# Designing a Minibinder for a Zobellviridae Coil-Containing Protein

The surface this binder covers is a patchwork of helices, strands and loops, where nonpolar side chains lie among charged ones. It belongs to the target, a coil-containing protein from unclassified Zobellviridae.

Target sequence: MNKGQKSAKQAFIEALHSVGGCYIDIDMLRTHICVIRNLPEALKIPEIKHCFTDEEIAEISAVLHTFEGFCAQTDSGFLFICLPFFERHCDDWTPKDYGTLAHEALHASVAVWNAVEANLVLPDNDEVLAYTQGYLVEQIIEASNFHYGD

The 82-residue minibinder meets it with its second and third helices.

Starting binder sequence: SNYKEEIKKMNAHQLSKFISKLIAAIFREIKDMEIYLRLADKAEDLFLTIHIAGAYGEEITKEEREELIRLTKEAIKEAAKQ

In silico complex, binder last:
């Protein structure tokens, strides 16, 4: 039986890579964290489009032009971090871009922990949120090096 | 309640939505972090398999459907112990 020659996870990661995005795995939390640079571009990929309902796409699209980046958790259990500057290598990011990265990484950190367990000490344990934020920032910076190759 | 019958009748598109709503809610009731992470690890590839099948209008195998039932049963059992 040759069903599992390429895992479903690897296929999904490759779908993200095909539109210049990346996947971040937090082993302990098992959250599908998806970095993308351009939502309309990403929505052309069936695996990515399926992460969203039509209502979610409409809501985000209506305000997409007003955001420098966004963080959205979908009903299907995916967490999207959209960073338009991710199309550029991190050597070309501005201080404002790094500010946006930190901002969205904080939203993502909160979303990850809210999705896993409401009873974990989120209100009283900011070190967990800060560590997760830092990990996300590091992973996104490292991914920019690989996606743009140099 | 009758998750087995619902899982048996749903196509992959419907199952991907069912997973995100019902099974995630069950996992949320599991307070023991080690048990939660073990079940989530077992579930990861299966949930993505169902997601991808749903995205392409395809179906999952009978074996994959039965594995989803087993995982859901195990998660309910562990949540009840909390």
């Amino acid at each position: 039986m040759n069903k599992g020659q390429k895992s479903a996870k690897q296929a999904f990661i490759e779908a993200l890579h095909s539109v210049g995005g990346c996947y971040i795995d937090i082993d302990m939390l098992r959250t599908h964290i998806c970095v993308i640079r351009n939502l309309p571009e990403a929505l052309k990929i069936p695996e990515i489009k399926h992460c969203f309902t039509d209502e979610e796409i409409a809501e985000i699209s209506a305000v997409l032009h007003t955001f420098e980046g966004f963080c959205a958790q979908t009903d299907s259990g995916f967490l999207f971090i959209c960073l338009p500057f991710f199309e550029r290598h991190c050597d070309d990011w501005t201080p404002k871009d790094y500010g946006t990265l930190a901002h969205e990484a904080l939203h993502a950190s909160v979303a990850v922990w809210n999705a896993v367990e409401a009873n974990l000490v989120l209100p009283d344990n900011d070190e967990v949120l800060a560590y997760t934020q830092g990990y996300l920032v590091e992973q996104i910076i490292e991914a920019s090096n690989f996606h743009y190759g140099d | 309640s009758n998750y087995k019958e619902e899982i048996k009748k749903m196509n992959a598109h419907q199952l991907s939505k069912f997973i995100s709503k019902l099974i995630a809610a069950i996992f949320r009731e599991i307070k023991d972090m080690e048990i939660y992470l073990r079940l989530a690890d077992k579930a990861e590839d299966l949930f993505l398999t169902i997601h991808i099948a749903g995205a392409y209008g395809e179906e999952i195998t009978k074996e994959e459907r039965e594995e989803l039932i087993r995982l859901t049963k195990e998660a309910i059992k562990e949540a009840a112990k909390q």

Every structure and binding outcome here is a prediction, with no affinity measurement behind it. Each variant makes a change to the best binder so far, called the parent, and is compared with it.

## 1. Tyr56Met

What happens when methionine replaces Tyr56 on the binder's third helix?

Predicted binding is much weaker. Tyrosine rests against target Pro46 and Glu47 and hydrogen-bonds to the glutamate. Methionine has neither ring nor hydroxyl, which may be why the model cannot place this variant reliably.

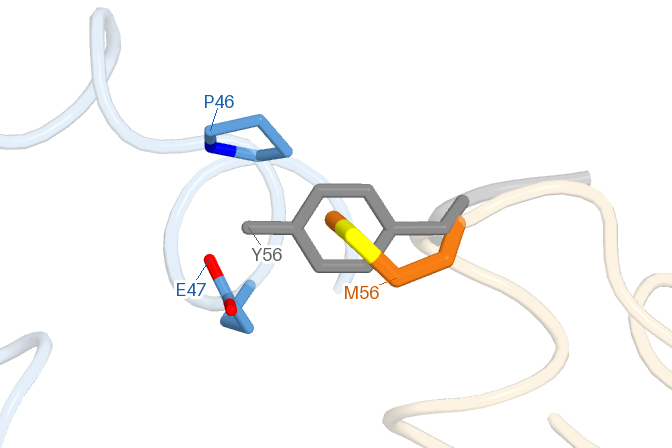
Tyr56Met beside target Pro46 and Glu47, with the old side chain gray, the new one orange and target residues blue. These views use one predicted model apiece and draw its polar contacts as dashes; the description keeps to bonds found in a majority of the models.

## 2. His51Asn

How does the smaller asparagine fare in place of binder His51?

It brings a large predicted loss. Histidine sits among target Phe12, His50, Cys51 and Phe78 and hydrogen-bonds to the backbone of target Glu47. Asparagine may be too short to do the same, though no dependable complex emerges to show it.

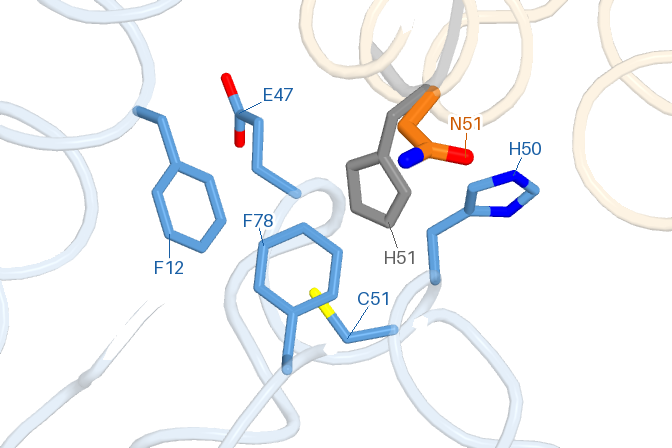
His51Asn with target Phe12, Glu47, His50, Cys51 and Phe78.

## 3. Asp45Ala

What follows from trimming binder Asp45, midway along the third helix, to alanine?

The variant is less likely to bind, by the model. Aspartate hydrogen-bonds to the backbone of target Ala8, whereas alanine makes no lasting contact. Binder Met33 now touches target Met28, apparently without making up the difference.

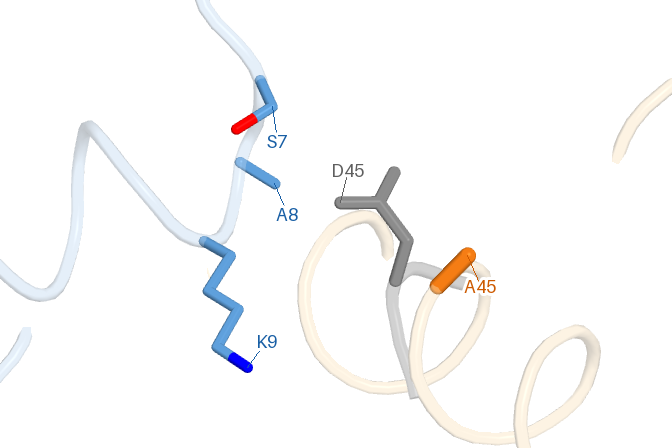
Asp45Ala near target Ser7, Ala8 and Lys9.

## 4. Leu37Ala

And if alanine replaces Leu37, earlier in that helix?

Predicted binding is stronger, and this variant becomes the parent. Leucine leans on target Met28, while alanine has no consistent partner, so the contacts do not explain the gain.

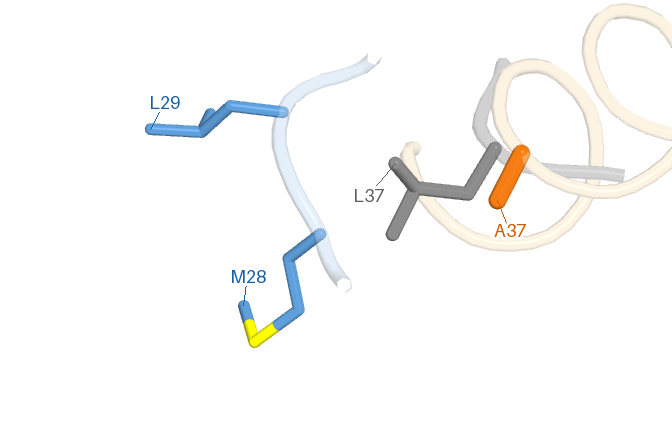
Leu37Ala beside target Met28 and Leu29.

## 5. His51Phe

What does a nonpolar ring do at binder position 51?

This variant is expected to be a far weaker binder. Phenylalanine still meets target His50, Cys51 and Phe78, but cannot hydrogen-bond to the backbone of target Glu47. Binder Ala55 also loses touch with target Pro46. The site seems to need histidine's polar nitrogen as well as its ring.

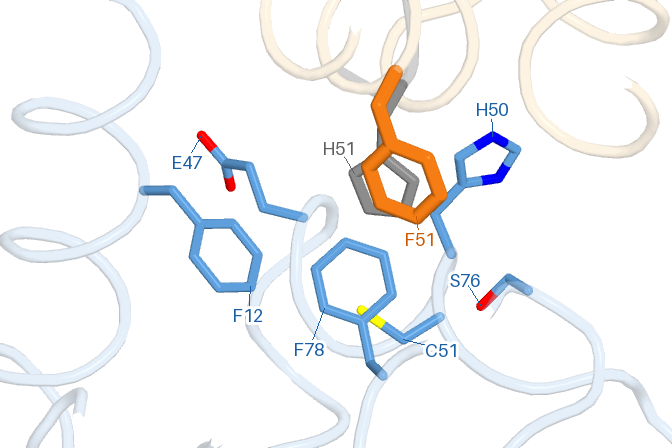
His51Phe among target Phe12, Glu47, His50, Cys51, Ser76 and Phe78.

## 6. Ala55Ser

What comes of adding a hydroxyl at binder position 55, late in the third helix?

The result is a predicted gain, and the change is carried forward. Serine keeps alanine's contacts with target Pro46 and His50 and adds Glu47, a polar neighbor that may suit the hydroxyl.

The second helix also trades partners, which may contribute. Binder His13 leaves target His50 for Asp75 and Ser76, hydrogen-bonding to the aspartate, while binder Ser16 and Ser20 let go of target His50 and Ser76, respectively.

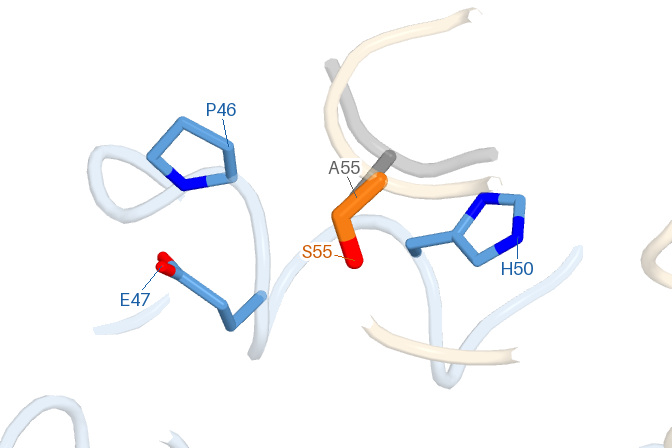
Ala55Ser with target Pro46, Glu47 and His50.

## 7. Ser55Thr

How does threonine compare with that serine?

Predicted binding is far weaker. Both touch target Pro46, Glu47 and His50, but binder His13 now abandons target Asp75 and Ser76 and returns to His50. The extra methyl may crowd the site and disturb the fit elsewhere.

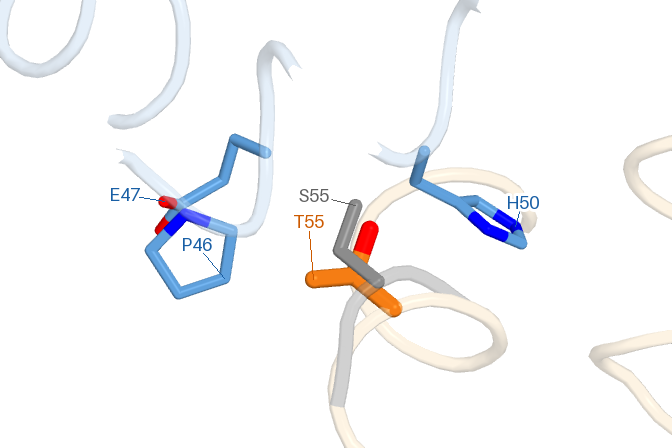
Ser55Thr against target Pro46, Glu47 and His50.

## 8. Ile23Asp

What if Ile23, on the binder's second helix, becomes aspartate?

A large predicted loss follows. Isoleucine lies against target Arg30, while aspartate, despite its complementary charge, holds no stable contact. Binder His13 again leaves target Asp75. Nonpolar packing probably serves this position better than a short acid that is costly to shield from water.

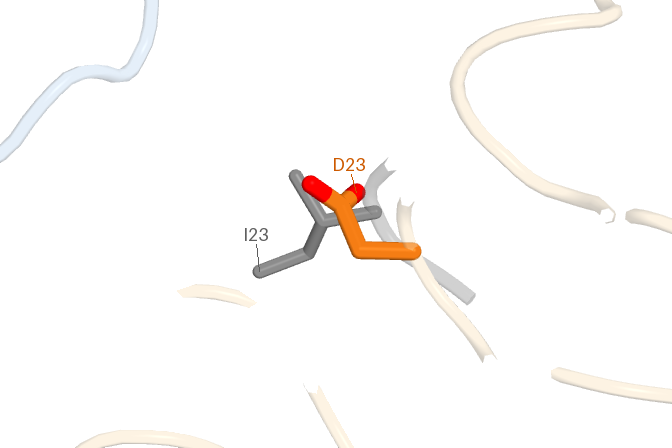
Ile23Asp, with the old binder overlaid on the new pose and no target residue near enough to draw.

## 9. His51Tyr

How does tyrosine serve at binder position 51?

By the model, the variant is much less likely to bind. Histidine's packing around target Phe12 and Phe78 and its bond to the Glu47 backbone give way to an uncertain placement. Tyrosine can donate a hydrogen bond too, but its hydroxyl probably reaches too far.

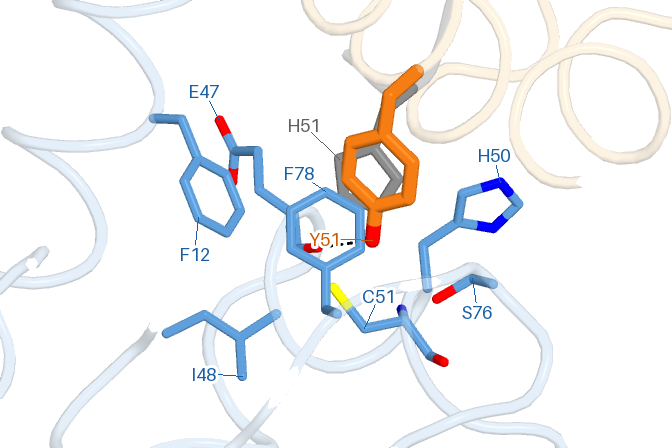
His51Tyr amid target Phe12, Glu47, Ile48, His50, Cys51, Ser76 and Phe78.

## 10. Ser55Tyr

What about tyrosine in place of binder Ser55?

Predicted binding weakens sharply. Serine fits against target Pro46, Glu47 and His50, but with tyrosine the model finds no convincing arrangement. The ring is presumably too bulky.

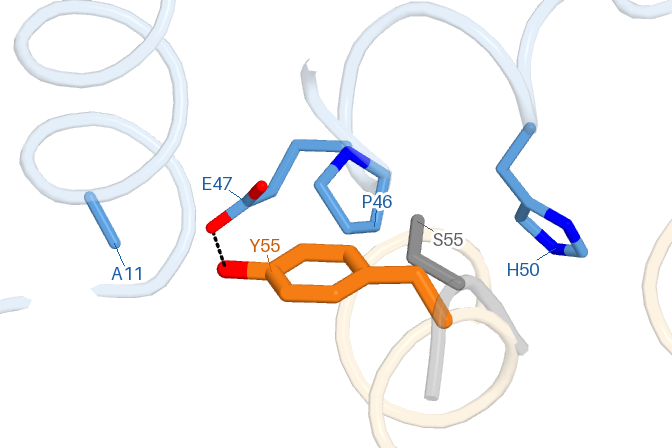
Ser55Tyr near target Ala11, Pro46, Glu47 and His50.

## 11. His13Asn

What is the effect of asparagine at position 13 of the binder's second helix?

The variant is expected to be a weaker binder. Histidine touches target Ser76 and hydrogen-bonds to Asp75, whereas asparagine only grazes target His50. The binder shifts, losing the salt bridge from its Lys17 to target Asp75 and the contact between its Ile23 and target Arg30. Hydrogen bonds gained elsewhere apparently do not compensate.

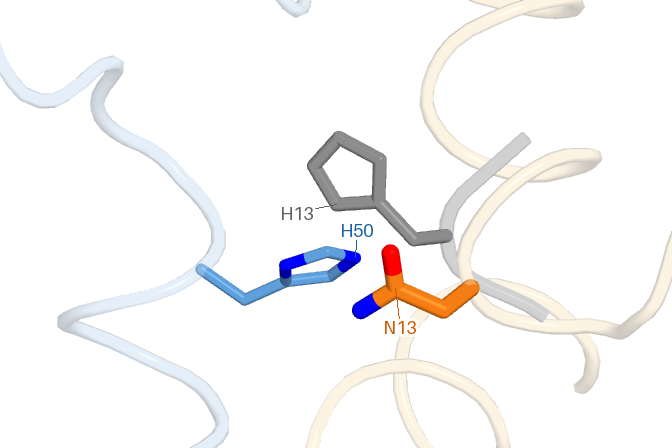
His13Asn near target His50, with the old binder overlaid on the new pose.

## 12. Phe47Ser

What happens when serine replaces Phe47 on the binder's third helix?

Predicted binding is about the same, and the parent stays. The ring lies over target His32, Ser76, Gly77 and Phe78; serine instead hydrogen-bonds to His32. That bond may offset both the lost packing and the lost salt bridge between binder Glu44 and target Arg30.

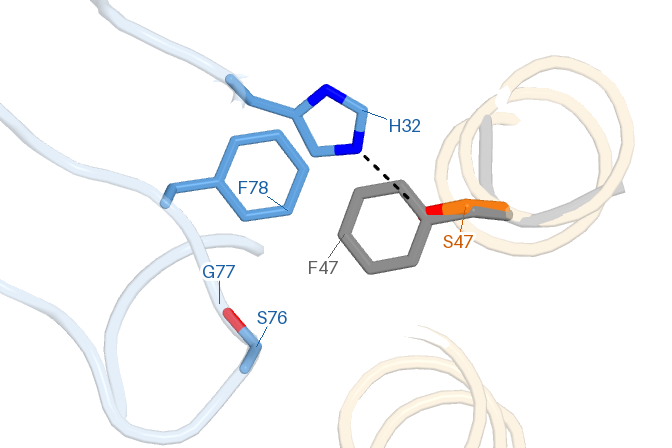
Phe47Ser with target His32, Ser76, Gly77 and Phe78.

## 13. Tyr56Leu

How does leucine fare at binder position 56?

The predicted loss is large. Leucine still reaches target Pro46, but gives up tyrosine's packing and hydrogen bond with Glu47, and the binder shifts. Together with methionine, this suggests that nonpolar bulk alone is not enough here.

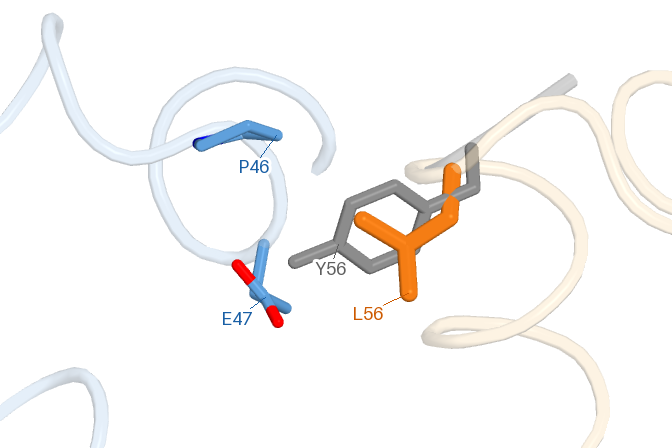
Tyr56Leu beside target Pro46 and Glu47.

## 14. Met33Phe

What does phenylalanine do in place of Met33, early in the binder's third helix?

It leaves predicted binding essentially unchanged and is not kept. Either side chain rests on target Met28, so this nonpolar contact seems tolerant of shape.

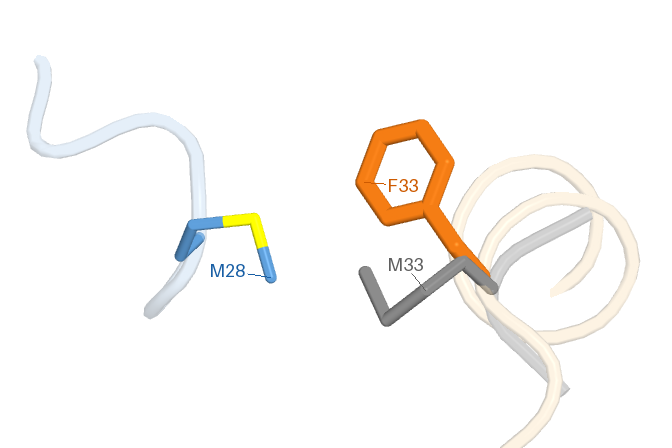
Met33Phe next to target Met28.

## 15. Ser55Met

How does a long, flexible side chain behave at binder position 55?

The model makes this variant far less likely to bind. Methionine retains serine's neighbors, and its backbone adds a hydrogen bond to target His50. However, binder Leu48 and Ile52 lose target Phe12, and binder Glu44 no longer packs against target Lys9. The longer chain may wedge the helix away.

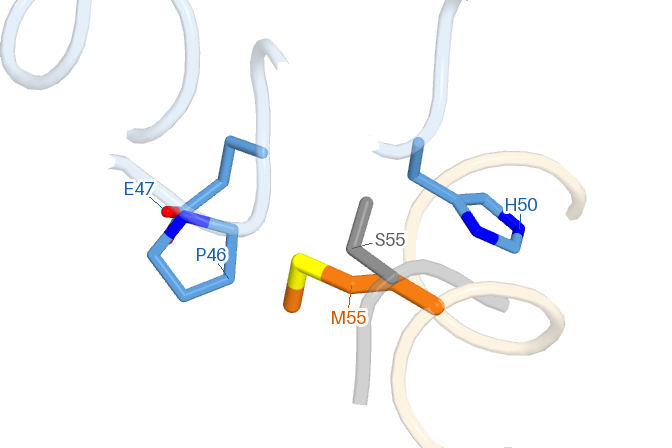
Ser55Met with target Pro46, Glu47 and His50.

## 16. Leu48Phe

What follows when Leu48, on the binder's third helix, becomes phenylalanine?

Predicted binding is stronger, making this the new parent. The ring keeps leucine's contacts with target Ala8, Lys9, Phe12 and Phe78 and extends to Tyr23 and His32, probably filling this aromatic-rich patch more fully. Binder Ser20 gains a hydrogen bond to the backbone of target Ser76, although binder Tyr36 and Phe47 shed some packing.

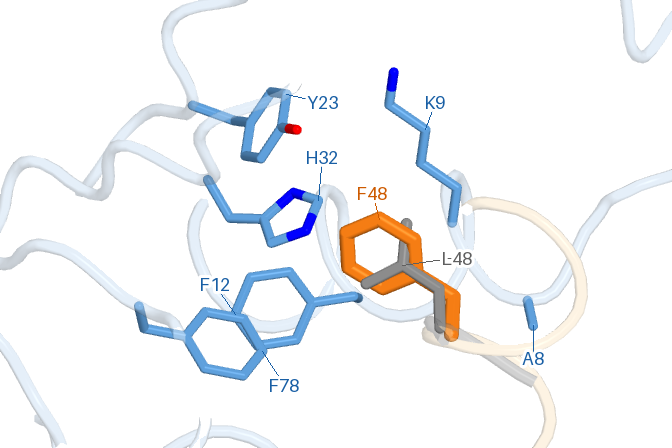
Leu48Phe among target Ala8, Lys9, Phe12, Tyr23, His32 and Phe78.

## 17. Ile52Leu

What does moving the side-chain branch at binder position 52 do?

The variant is about as likely to bind, by the model, so isoleucine stays. Both isomers touch target Ala8, Phe12 and Glu47. Binder Ser55 and Tyr56 lose contact with target Pro46, at no evident cost.

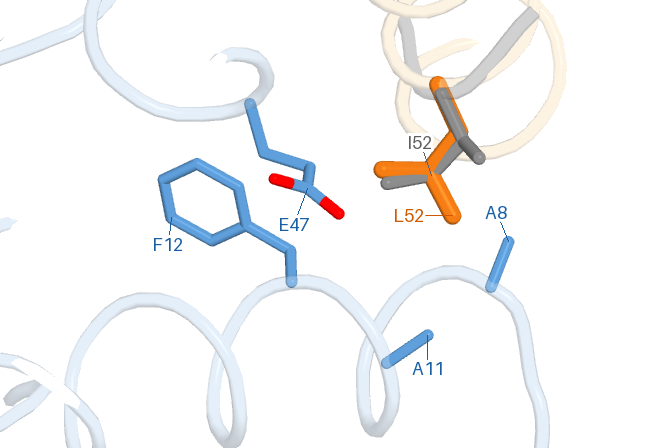
Ile52Leu near target Ala8, Ala11, Phe12 and Glu47.

## What this target wants from a binder

The best design carries Leu37Ala/Leu48Phe/Ala55Ser. It is expected to be a much stronger binder than the starting design, and its interface is modelled with confidence.

Final binder sequence: SNYKEEIKKMNAHQLSKFISKLIAAIFREIKDMEIYARLADKAEDLFFTIHIAGSYGEEITKEEREELIRLTKEAIKEAAKQ

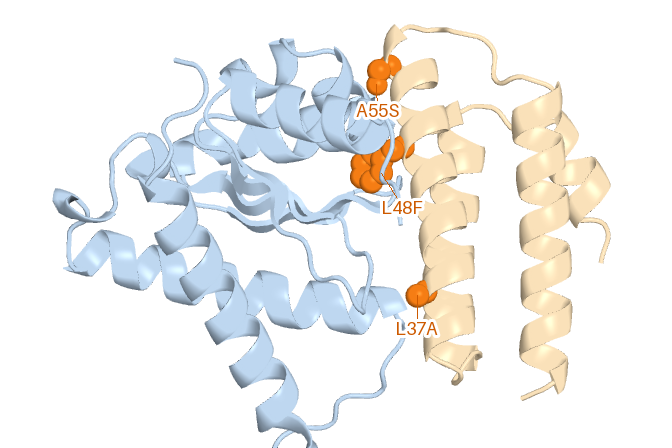
The whole final complex, with the target pale blue, the binder pale orange and side chains that differ from the start as orange spheres.

On the binder's third helix, the predictions favor phenylalanine at 48 and a branched nonpolar residue at 52, both against target Phe12. They favor histidine at 51 and tyrosine at 56, rings that pack while hydrogen-bonding to target Glu47. Position 55 needs to be small, preferably serine. Alanine is preferred to leucine at 37, and aspartate to alanine at 45, while 33 and 47 tolerate the replacements tried.

On the second helix, they favor His13 facing target Asp75 and nonpolar Ile23 against target Arg30. Modelled salt bridges join binder Lys17 to target Asp75, binder Arg28 to target Glu117, binder Asp41 to target Arg30, and binder Glu44 to target Lys9 and Arg30. Binder Phe27 covers target Met28, Leu29, Trp113 and Val116. No variant changes these charged residues or Phe27, so their importance is untested.

The predictions argue against anything larger than serine at 55, aliphatic replacements at 56, aspartate at 23, asparagine at 13, and exchanging His51 even for another ring or hydrogen-bond donor.